Mutational analysis of a nanobody designed against a peptidase inhibitor family I36 protein

The target is a peptidase inhibitor family I36 protein from Amycolatopsis.

Target sequence: MISVALTTAAVGTALTFAASPAFAVGSCASGNFCLFENNDFNRGNTNHWLDLRADDYDLRNNYWYDGNGNQTDDSIDNETSSVKNRIGCNVMLYQDVGGTGAKTKSISNTDDGFLANNAIGDNRLSAVDICTKD

Starting nanobody, numbered sequentially along the chain: EVQLVESGGGLVQPGGSLRLSCAASGFTFSRAFMSWVRQAPGKGLEWVADIDAGGNNKYYVDSVKGRFTISRDNAKKSLYLQMNSLRAEDTAVYYCARILGGGFDISGILHRGQGTLVTVSS

A model of the two together, with the target as the first chain:
Amino acid sequence: MISVALTTAAVGTALTFAASPAFAVGSCASGNFCLFENNDFNRGNTNHWLDLRADDYDLRNNYWYDGNGNQTDDSIDNETSSVKNRIGCNVMLYQDVGGTGAKTKSISNTDDGFLANNAIGDNRLSAVDICTKD
Amino acid sequence: EVQLVESGGGLVQPGGSLRLSCAASGFTFSRAFMSWVRQAPGKGLEWVADIDAGGNNKYYVDSVKGRFTISRDNAKKSLYLQMNSLRAEDTAVYYCARILGGGFDISGILHRGQGTLVTVSS
């Protein structure tokens, strides 16, 4: 019944999907809650991003990734300026570690290019509650 | 030159286990967000699991949660996927990938290997 298929890793270059710039800056794939260091989803700025898929009540130990896909030494705590919600549910953003302080709700399938216009404020995000009941 | 070399695929019966490995070179592995993606016969690529640079945050597609475990060893520049309780639906070519975005969007793949075939059949 079964053919034995021995798949050996061939020595070779990795296949790349390089040069898709529209997805390199400001992109947010389905199933993610995406954080951007700069307003307007990093348009015209350094592409520092982080994609979250679960609650995180202490963003101090999370670090930005750059436009080359490398983790930086730059903590994301109190540095988020815009978000995109593609997680399929509402997300609560909290000013303080532990999920307290000023808060802003990000509605499923919406973008917020300026957290400065929200109760939480610009460069204030320290905790997220993915799929919040509030 | 970036290289991602997968190994550990094979033929296994339903309910069985396999451990996939990926040897990485040509980039700073310890700084990279890494993923396993798979492609079933005649289907598109599907994200399976993601792991951040430090190995602290791990994410899985719902169909594999509780059965698959992604891990990494930054000193050995290696990525792993432990697959338990395998099902016929897990049959696919599995690719090790370095990613630029969340693992559910194929356009975020910077590099991937040649793949290793996993066949789950009785």

Every structure and effect reported here comes from computational prediction of the interface, not from measurement.

1. The first mutant, R31W/Y59P/L110T, takes the starting design as its reference. Binder R31, in CDR1, lies against target N70 and Q71, hydrogen-bonds to the Q71 backbone and forms a salt bridge with D73. Binder Y59 rests on target R53, while binder L110 grazes target F17, N68 and G69. Predicted affinity falls sharply, and no reliable pose emerges. The lost salt bridge or a backbone strained by proline could be responsible, but the mutations cannot be separated.

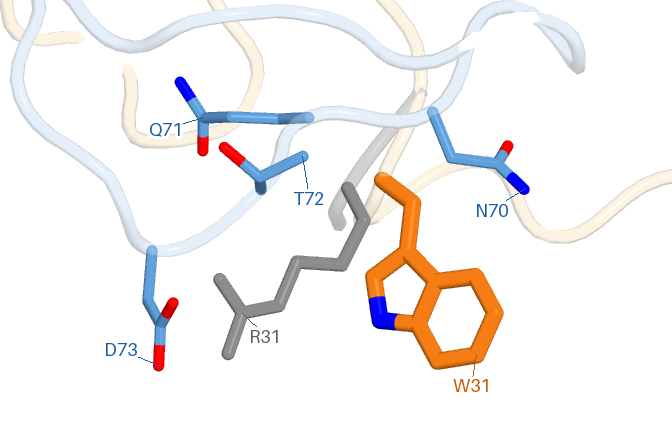
R31W beside target N70, Q71 and D73, with the old side chain in gray, the new one in orange and target residues in blue. Here and below, any dashes link polar atoms that lie close in one sampled model; a bond that most other predictions lack is treated as absent in the text.

2. L100G removes a CDR3 side chain that rests on target W49. The modelled interaction gets weaker, and the binder cannot be placed with confidence. Glycine probably leaves the indole ring uncovered and may also loosen the loop.

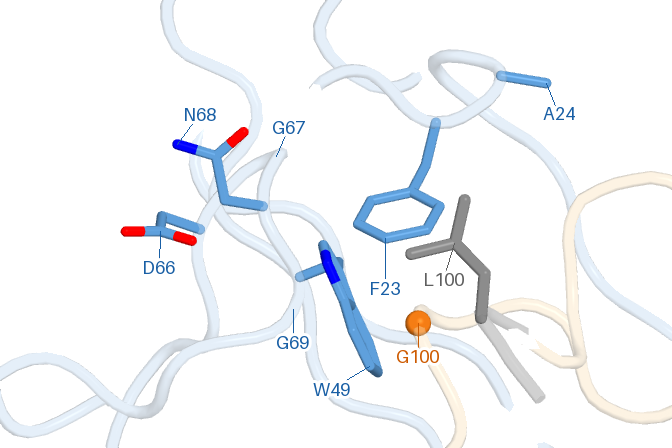
L100G with target F23, W49 and the D66 to G69 loop.

3. Y59E/R98L/F104L alters three contact residues. Binder Y59 and F104 both lie against target R53, with F104 also covering target S30 and G31, and binder R98 hydrogen-bonds to target N70 and the N68 backbone. This mutant is predicted to bind far worse. Without a dependable pose, the loss of aromatic packing and of hydrogen bonds are both plausible causes.

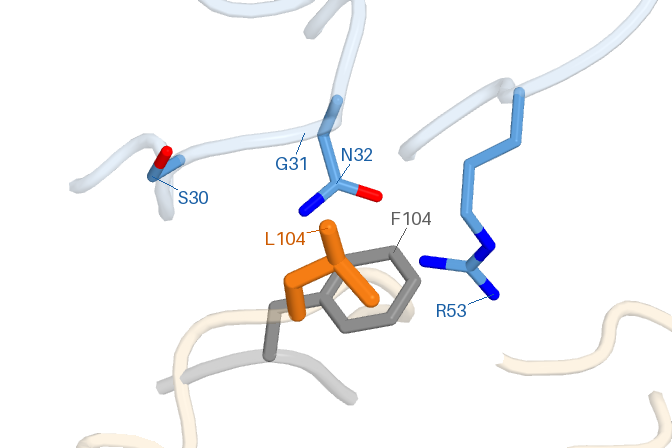
F104L laid onto the reference pose, near target S30, G31, N32 and R53.

4. In F33R/R98G/G103K, the binder gives up a phenylalanine on target Y65, the arginine bonded to target N68 and N70, and a glycine that skims target R53. Predicted affinity is essentially unchanged, and the reference stands. In a shifted pose, binder R33 keeps the Y65 contact and bonds to the backbone of target D51, though close to the like charge of R53. Binder K103 forms a salt bridge with D51, lies on target F23 and W49 and bonds to the S27 backbone. These gains may offset the lost bonds of binder R98 and reduced packing on target R53.

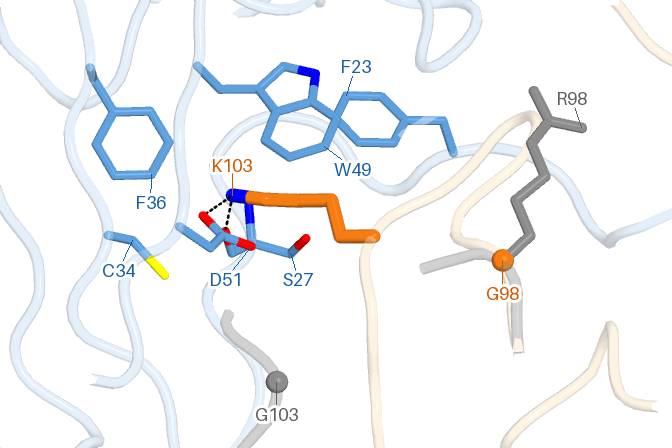
G103K and R98G, with the old binder laid onto the new pose, near target F23, S27, W49 and D51.

5. F33R/L100G/G108T replaces the binder residues resting on target Y65 and W49, along with a glycine that has no stable partner. Predicted affinity rises, and the mutant becomes the reference. The pose adjusts, and binder R33 forms a salt bridge with target D51 despite the nearby R53, while binder G100 and T108 make only marginal contact. Since L100G alone is unfavorable, the new charge pair is a likely source of the gain, though this mutant does not isolate it.

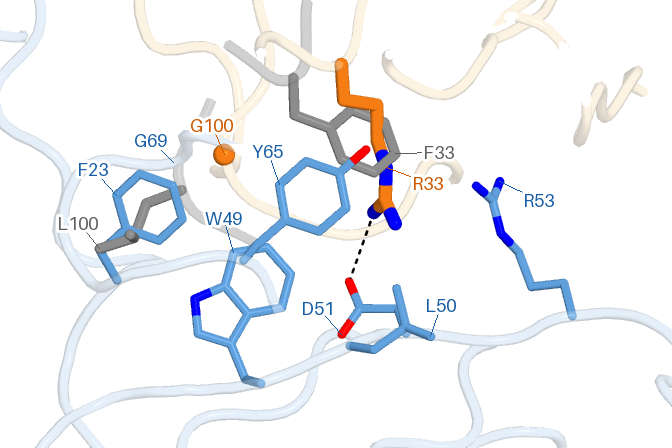
F33R and L100G with target W49, D51, R53 and Y65.

6. R31N shortens and neutralizes the binder residue that lies along target N70 and Q71 and pairs with D73. The mutation is predicted to diminish binding greatly, leaving no trustworthy pose. Asparagine is polar but lacks the reach and charge of arginine, so the result suggests that these properties anchor CDR1.

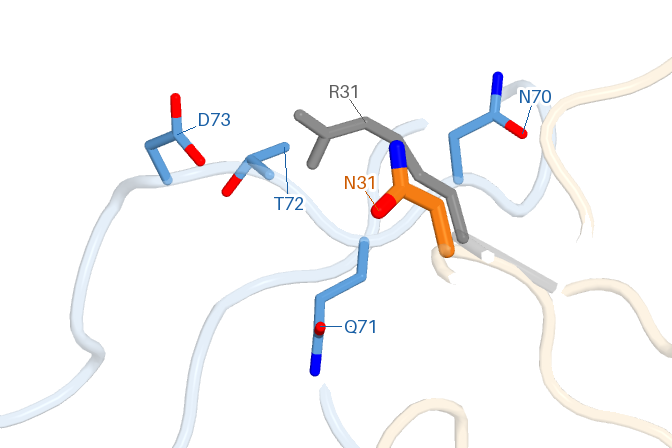
R31N with target N70, Q71, T72 and D73.

7. D52S/R98K/G100E changes an aspartate that grazes target Y65, the arginine bonded to target N68 and N70, and a glycine at the edge of target F23 and W49. The modelled interaction gets much weaker. All three new residues make only slight contact, and as the pose moves, binder G102 loses its backbone bond to target D51. Lysine keeps the charge at position 98 without reproducing the hydrogen bonds, and glutamate probably suits the aromatic patch poorly. Either could contribute.

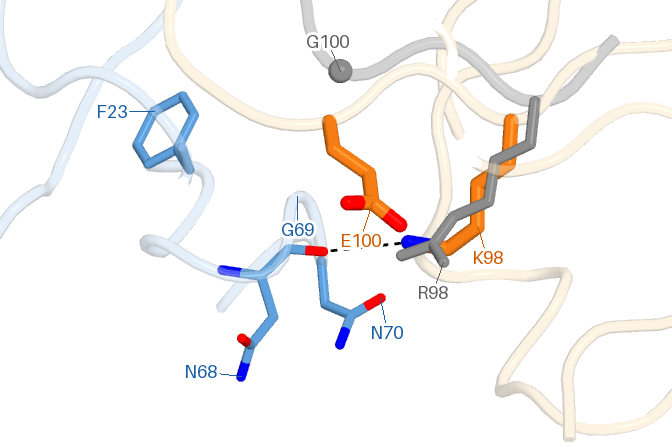
R98K and G100E with target F23, N68, G69 and N70.

8. R33F/R98Y puts aromatic rings in place of two binder arginines, one paired with target D51 and the other bonded to target N68 and N70. The mutant underperforms the reference in silico by a wide margin. Its pose is uncertain, but the simultaneous removal of two polar attachments is a reasonable explanation.

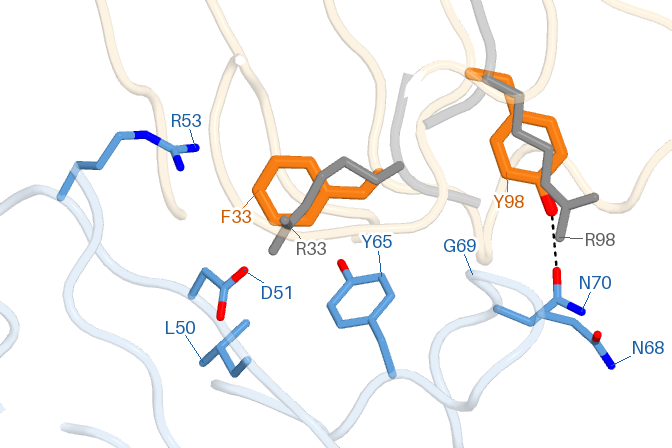
R33F and R98Y with target D51, Y65, N68 and N70.

9. G102P/L110V affects a CDR3 glycine whose backbone bonds to target D51 and a leucine that brushes target F23 and N68. Predicted affinity falls. In the altered pose, binder P102 sits against target F23, S27 and W49, binder V110 meets target P21, and the D51 bond passes to binder G103. Proline has no amide hydrogen and restricts the backbone, so the added packing may come at the expense of loop geometry.

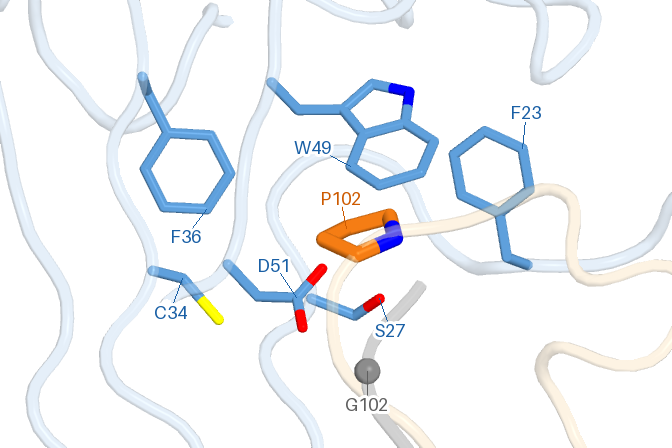
G102P, with the old binder laid onto the new pose, near target F23, S27, W49 and D51.

10. G102N changes only that glycine, the backbone partner of target D51. The mutant is predicted to bind worse. Binder N102 contacts target S27 and W49 and bonds to the S27 backbone, but again the pose moves and binder G103 takes over the D51 bond. Two unlike residues thus accompany a similar rearrangement, which suggests that the loop fits best without a side chain here.

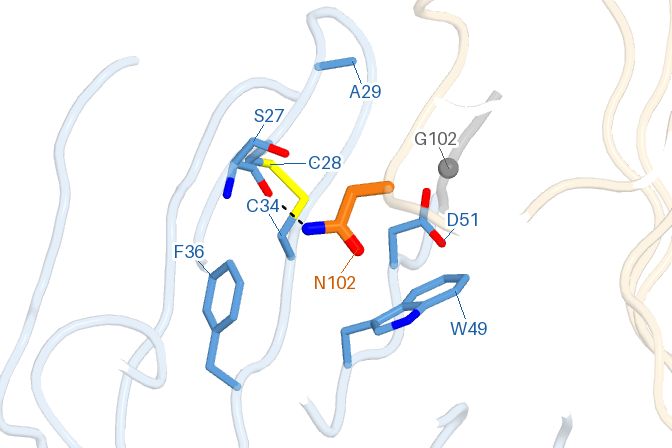
G102N, with the old binder laid onto the new pose, near target S27, W49 and D51.

11. G100Y introduces an aromatic side chain where the binder only skims target F23 and W49. The mutation is predicted to boost binding and is carried into the reference. Binder Y100 lies against target F23, W49, G67, N68 and G69 and hydrogen-bonds to W49. Binder R33 and A53 settle onto target Y65, and binder G102 gains a backbone bond to target N32, although binder F104 leaves target R53. Tyrosine appears to fill the space between the target's aromatic pair and its glycine-rich loop while also offering a polar group.

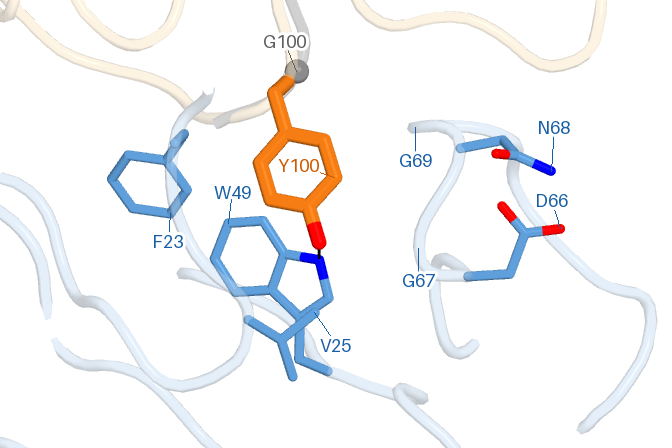
G100Y with target F23, W49, G67, N68 and G69.

12. R33F restores the starting residue where binder R33 pairs with target D51 and rests on Y65. Predicted affinity drops steeply. Phenylalanine keeps the Y65 contact but cannot form the salt bridge, and binder Y59 slips from target R53 to A54. This single mutation isolates position 33 and implies that packing alone is a poor substitute for a positive charge facing D51.

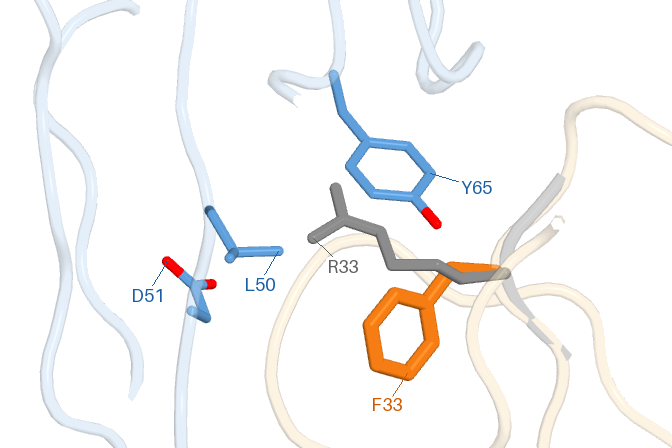
R33F, with the old binder laid onto the new pose, near target L50, D51 and Y65.

13. R33K/Y100T/G101N alters the arginine on target D51 and Y65, the tyrosine spanning target F23, W49 and G67 to G69, and a glycine that grazes W49 and D51. The modelled interaction gets weaker. In a shifted pose, binder K33 preserves both contacts of the arginine and binder N101 reaches target F23, but binder T100 scarcely meets the aromatic patch. Loss of the tyrosine's broad packing is the most evident candidate cause.

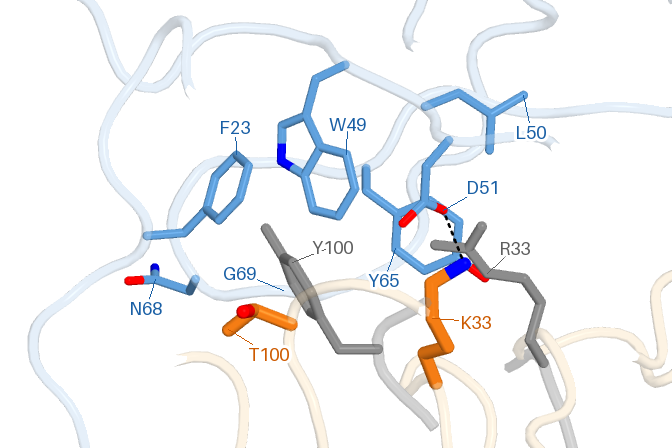
Y100T and R33K with target F23, W49, D51 and Y65.

14. R31K/R33F/G103A replaces the arginines paired with target D73 and D51, plus a glycine lightly touching target R53. The mutant is predicted to bind much worse. The pose changes and both salt bridges disappear, although binder K31 retains target N70 and the backbone bond to Q71. Binder F33 rests on target Y65, and binder A103 on target D51. R33F could account for the decline by itself, so the cost of lysine at position 31 remains unclear.

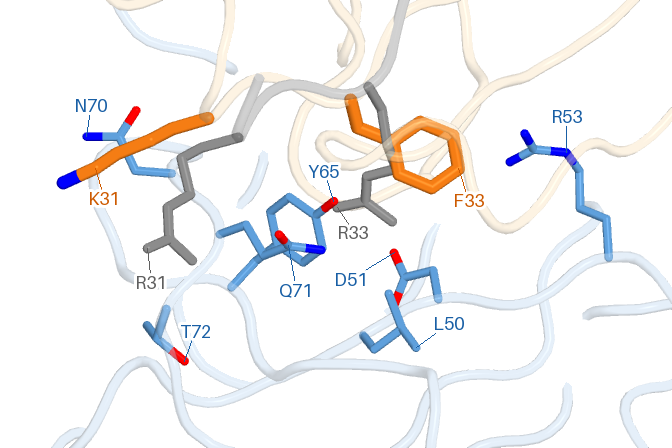
R31K and R33F with target D51, Y65, N70 and Q71.

15. R33K/F104P exchanges the arginine on target D51 and Y65, together with a phenylalanine that now lacks a stable partner. The mutant outperforms the reference in silico and replaces it. As the pose adjusts, binder K33 keeps both contacts and adds target W49, while binder P104 only brushes target S30 and G31. Binder Y100 gains a hydrogen bond to target N47, and binder D105 gains one to the backbone of target S30. Lysine may fit the site more closely, or proline may hold CDR3 in a useful shape, but neither can be credited alone.

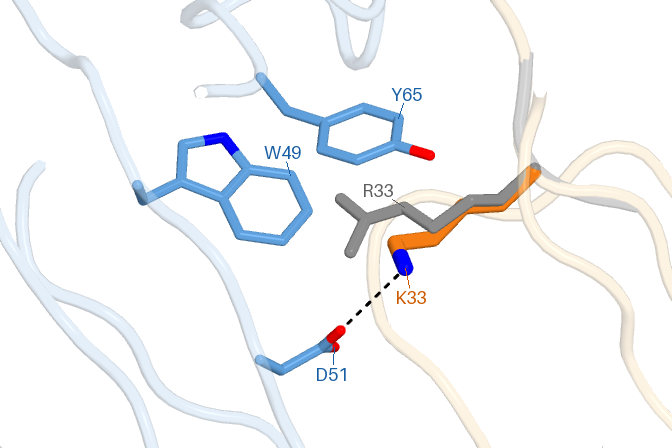
R33K, with the old binder laid onto the new pose, near target W49, D51 and Y65.

16. G101N/G102S/H111S falls entirely within CDR3. Binder G102 bonds through its backbone to target N32 and D51, whereas binder G101 only grazes target A29, W49 and D51, and binder H111 skims target T16. A large fall in predicted affinity follows, with no well-defined pose. Disturbance at position 102 would agree with the proline and asparagine results, although the other mutations may contribute.

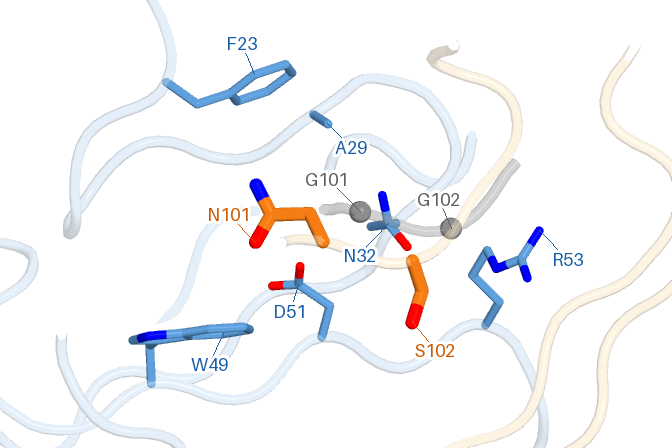
G102S and G101N with target A29, N32, W49 and D51.

17. Y100T/D105Y/T108W moves aromatic bulk along CDR3. Binder Y100 covers target F23, W49 and G67 to G69, binder D105 meets target A29 and S30, and binder T108 now rests on F23. The modelled interaction gets far weaker. In the new pose, binder T100 makes little contact and binder K33 leaves target W49. Binder Y105 keeps its packing but loses the bond to target S30, and binder W108 touches target F23 and A29. Rings at these positions apparently cannot compensate for the lost contacts.

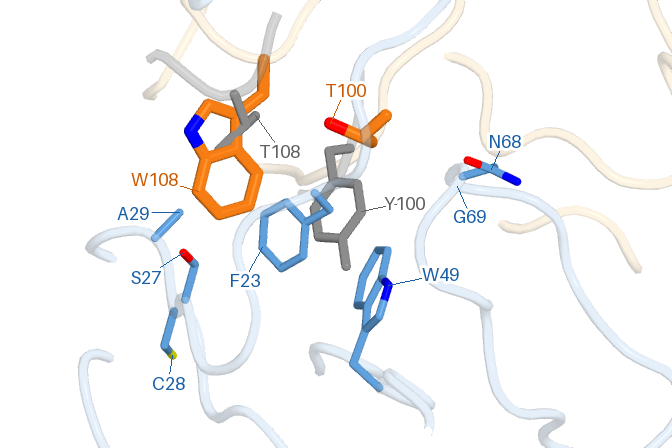
Y100T and T108W with target F23, A29, W49 and G69.

18. G103T adds a branched side chain to a glycine whose backbone bonds to target N32 and R53. The mutation is predicted to diminish binding. Binder T103 keeps the R53 bond and adds one through its side chain, but the N32 bond is lost and binder D105 withdraws from target S30. Branching near the backbone probably hinders the close fit of the loop.

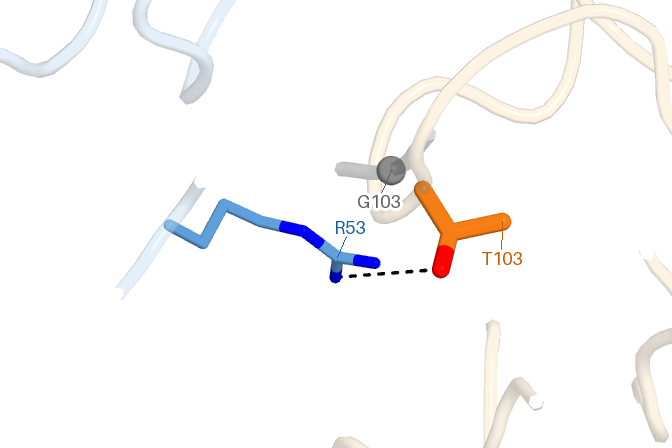
G103T beside target R53.

The best design overall is mutant 15, which differs from the start by F33K/L100Y/F104P/G108T. It is predicted to bind far better than the starting nanobody, and its interface is modelled with confidence.

Final sequence: EVQLVESGGGLVQPGGSLRLSCAASGFTFSRAKMSWVRQAPGKGLEWVADIDAGGNNKYYVDSVKGRFTISRDNAKKSLYLQMNSLRAEDTAVYYCARIYGGGPDISTILHRGQGTLVTVSS

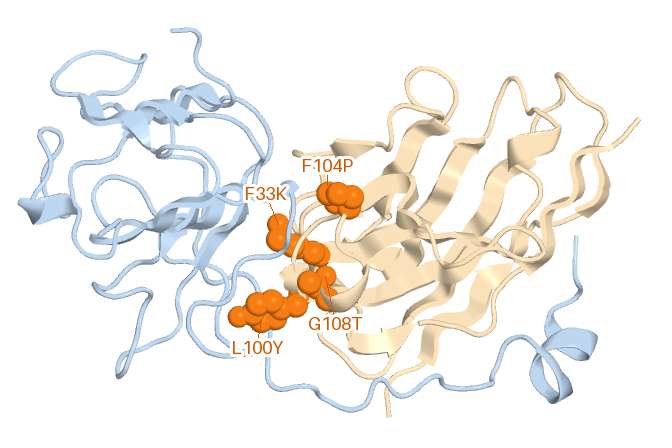
The whole final complex, with the target in pale blue, the binder in pale orange and the side chains that differ from the start as orange spheres.

The predictions favor a binder with two positive charges in CDR1: arginine at position 31, lying along target N70 and Q71 to reach D73, and lysine or arginine at position 33, pairing with target D51 beside Y65. In CDR3 they favor tyrosine at position 100, covering target F23, W49 and the G67 to G69 loop, and glycines at 102 and 103, whose backbone bonds to target N32, D51 and R53. Single mutations support each of these positions.

The evidence is less direct for binder R98, which bonds to target N68 and N70 but is never mutated alone, and is lost without net cost in one combination. Binder P104 and T108 likewise arrive alongside other mutations. Binder D50 and Y59 on target R53, binder A53 on target Y65 and Q71, and binder D105 on target A29 and S30 provide further modelled contacts.

The predictions disfavor neutral residues at binder positions 31 and 33, small or acidic residues at 100, any of the tested side chains at 102, and threonine at 103. Extra contacts alone do not ensure higher predicted affinity, particularly when they disturb the hydrogen bonds of the CDR3 backbone.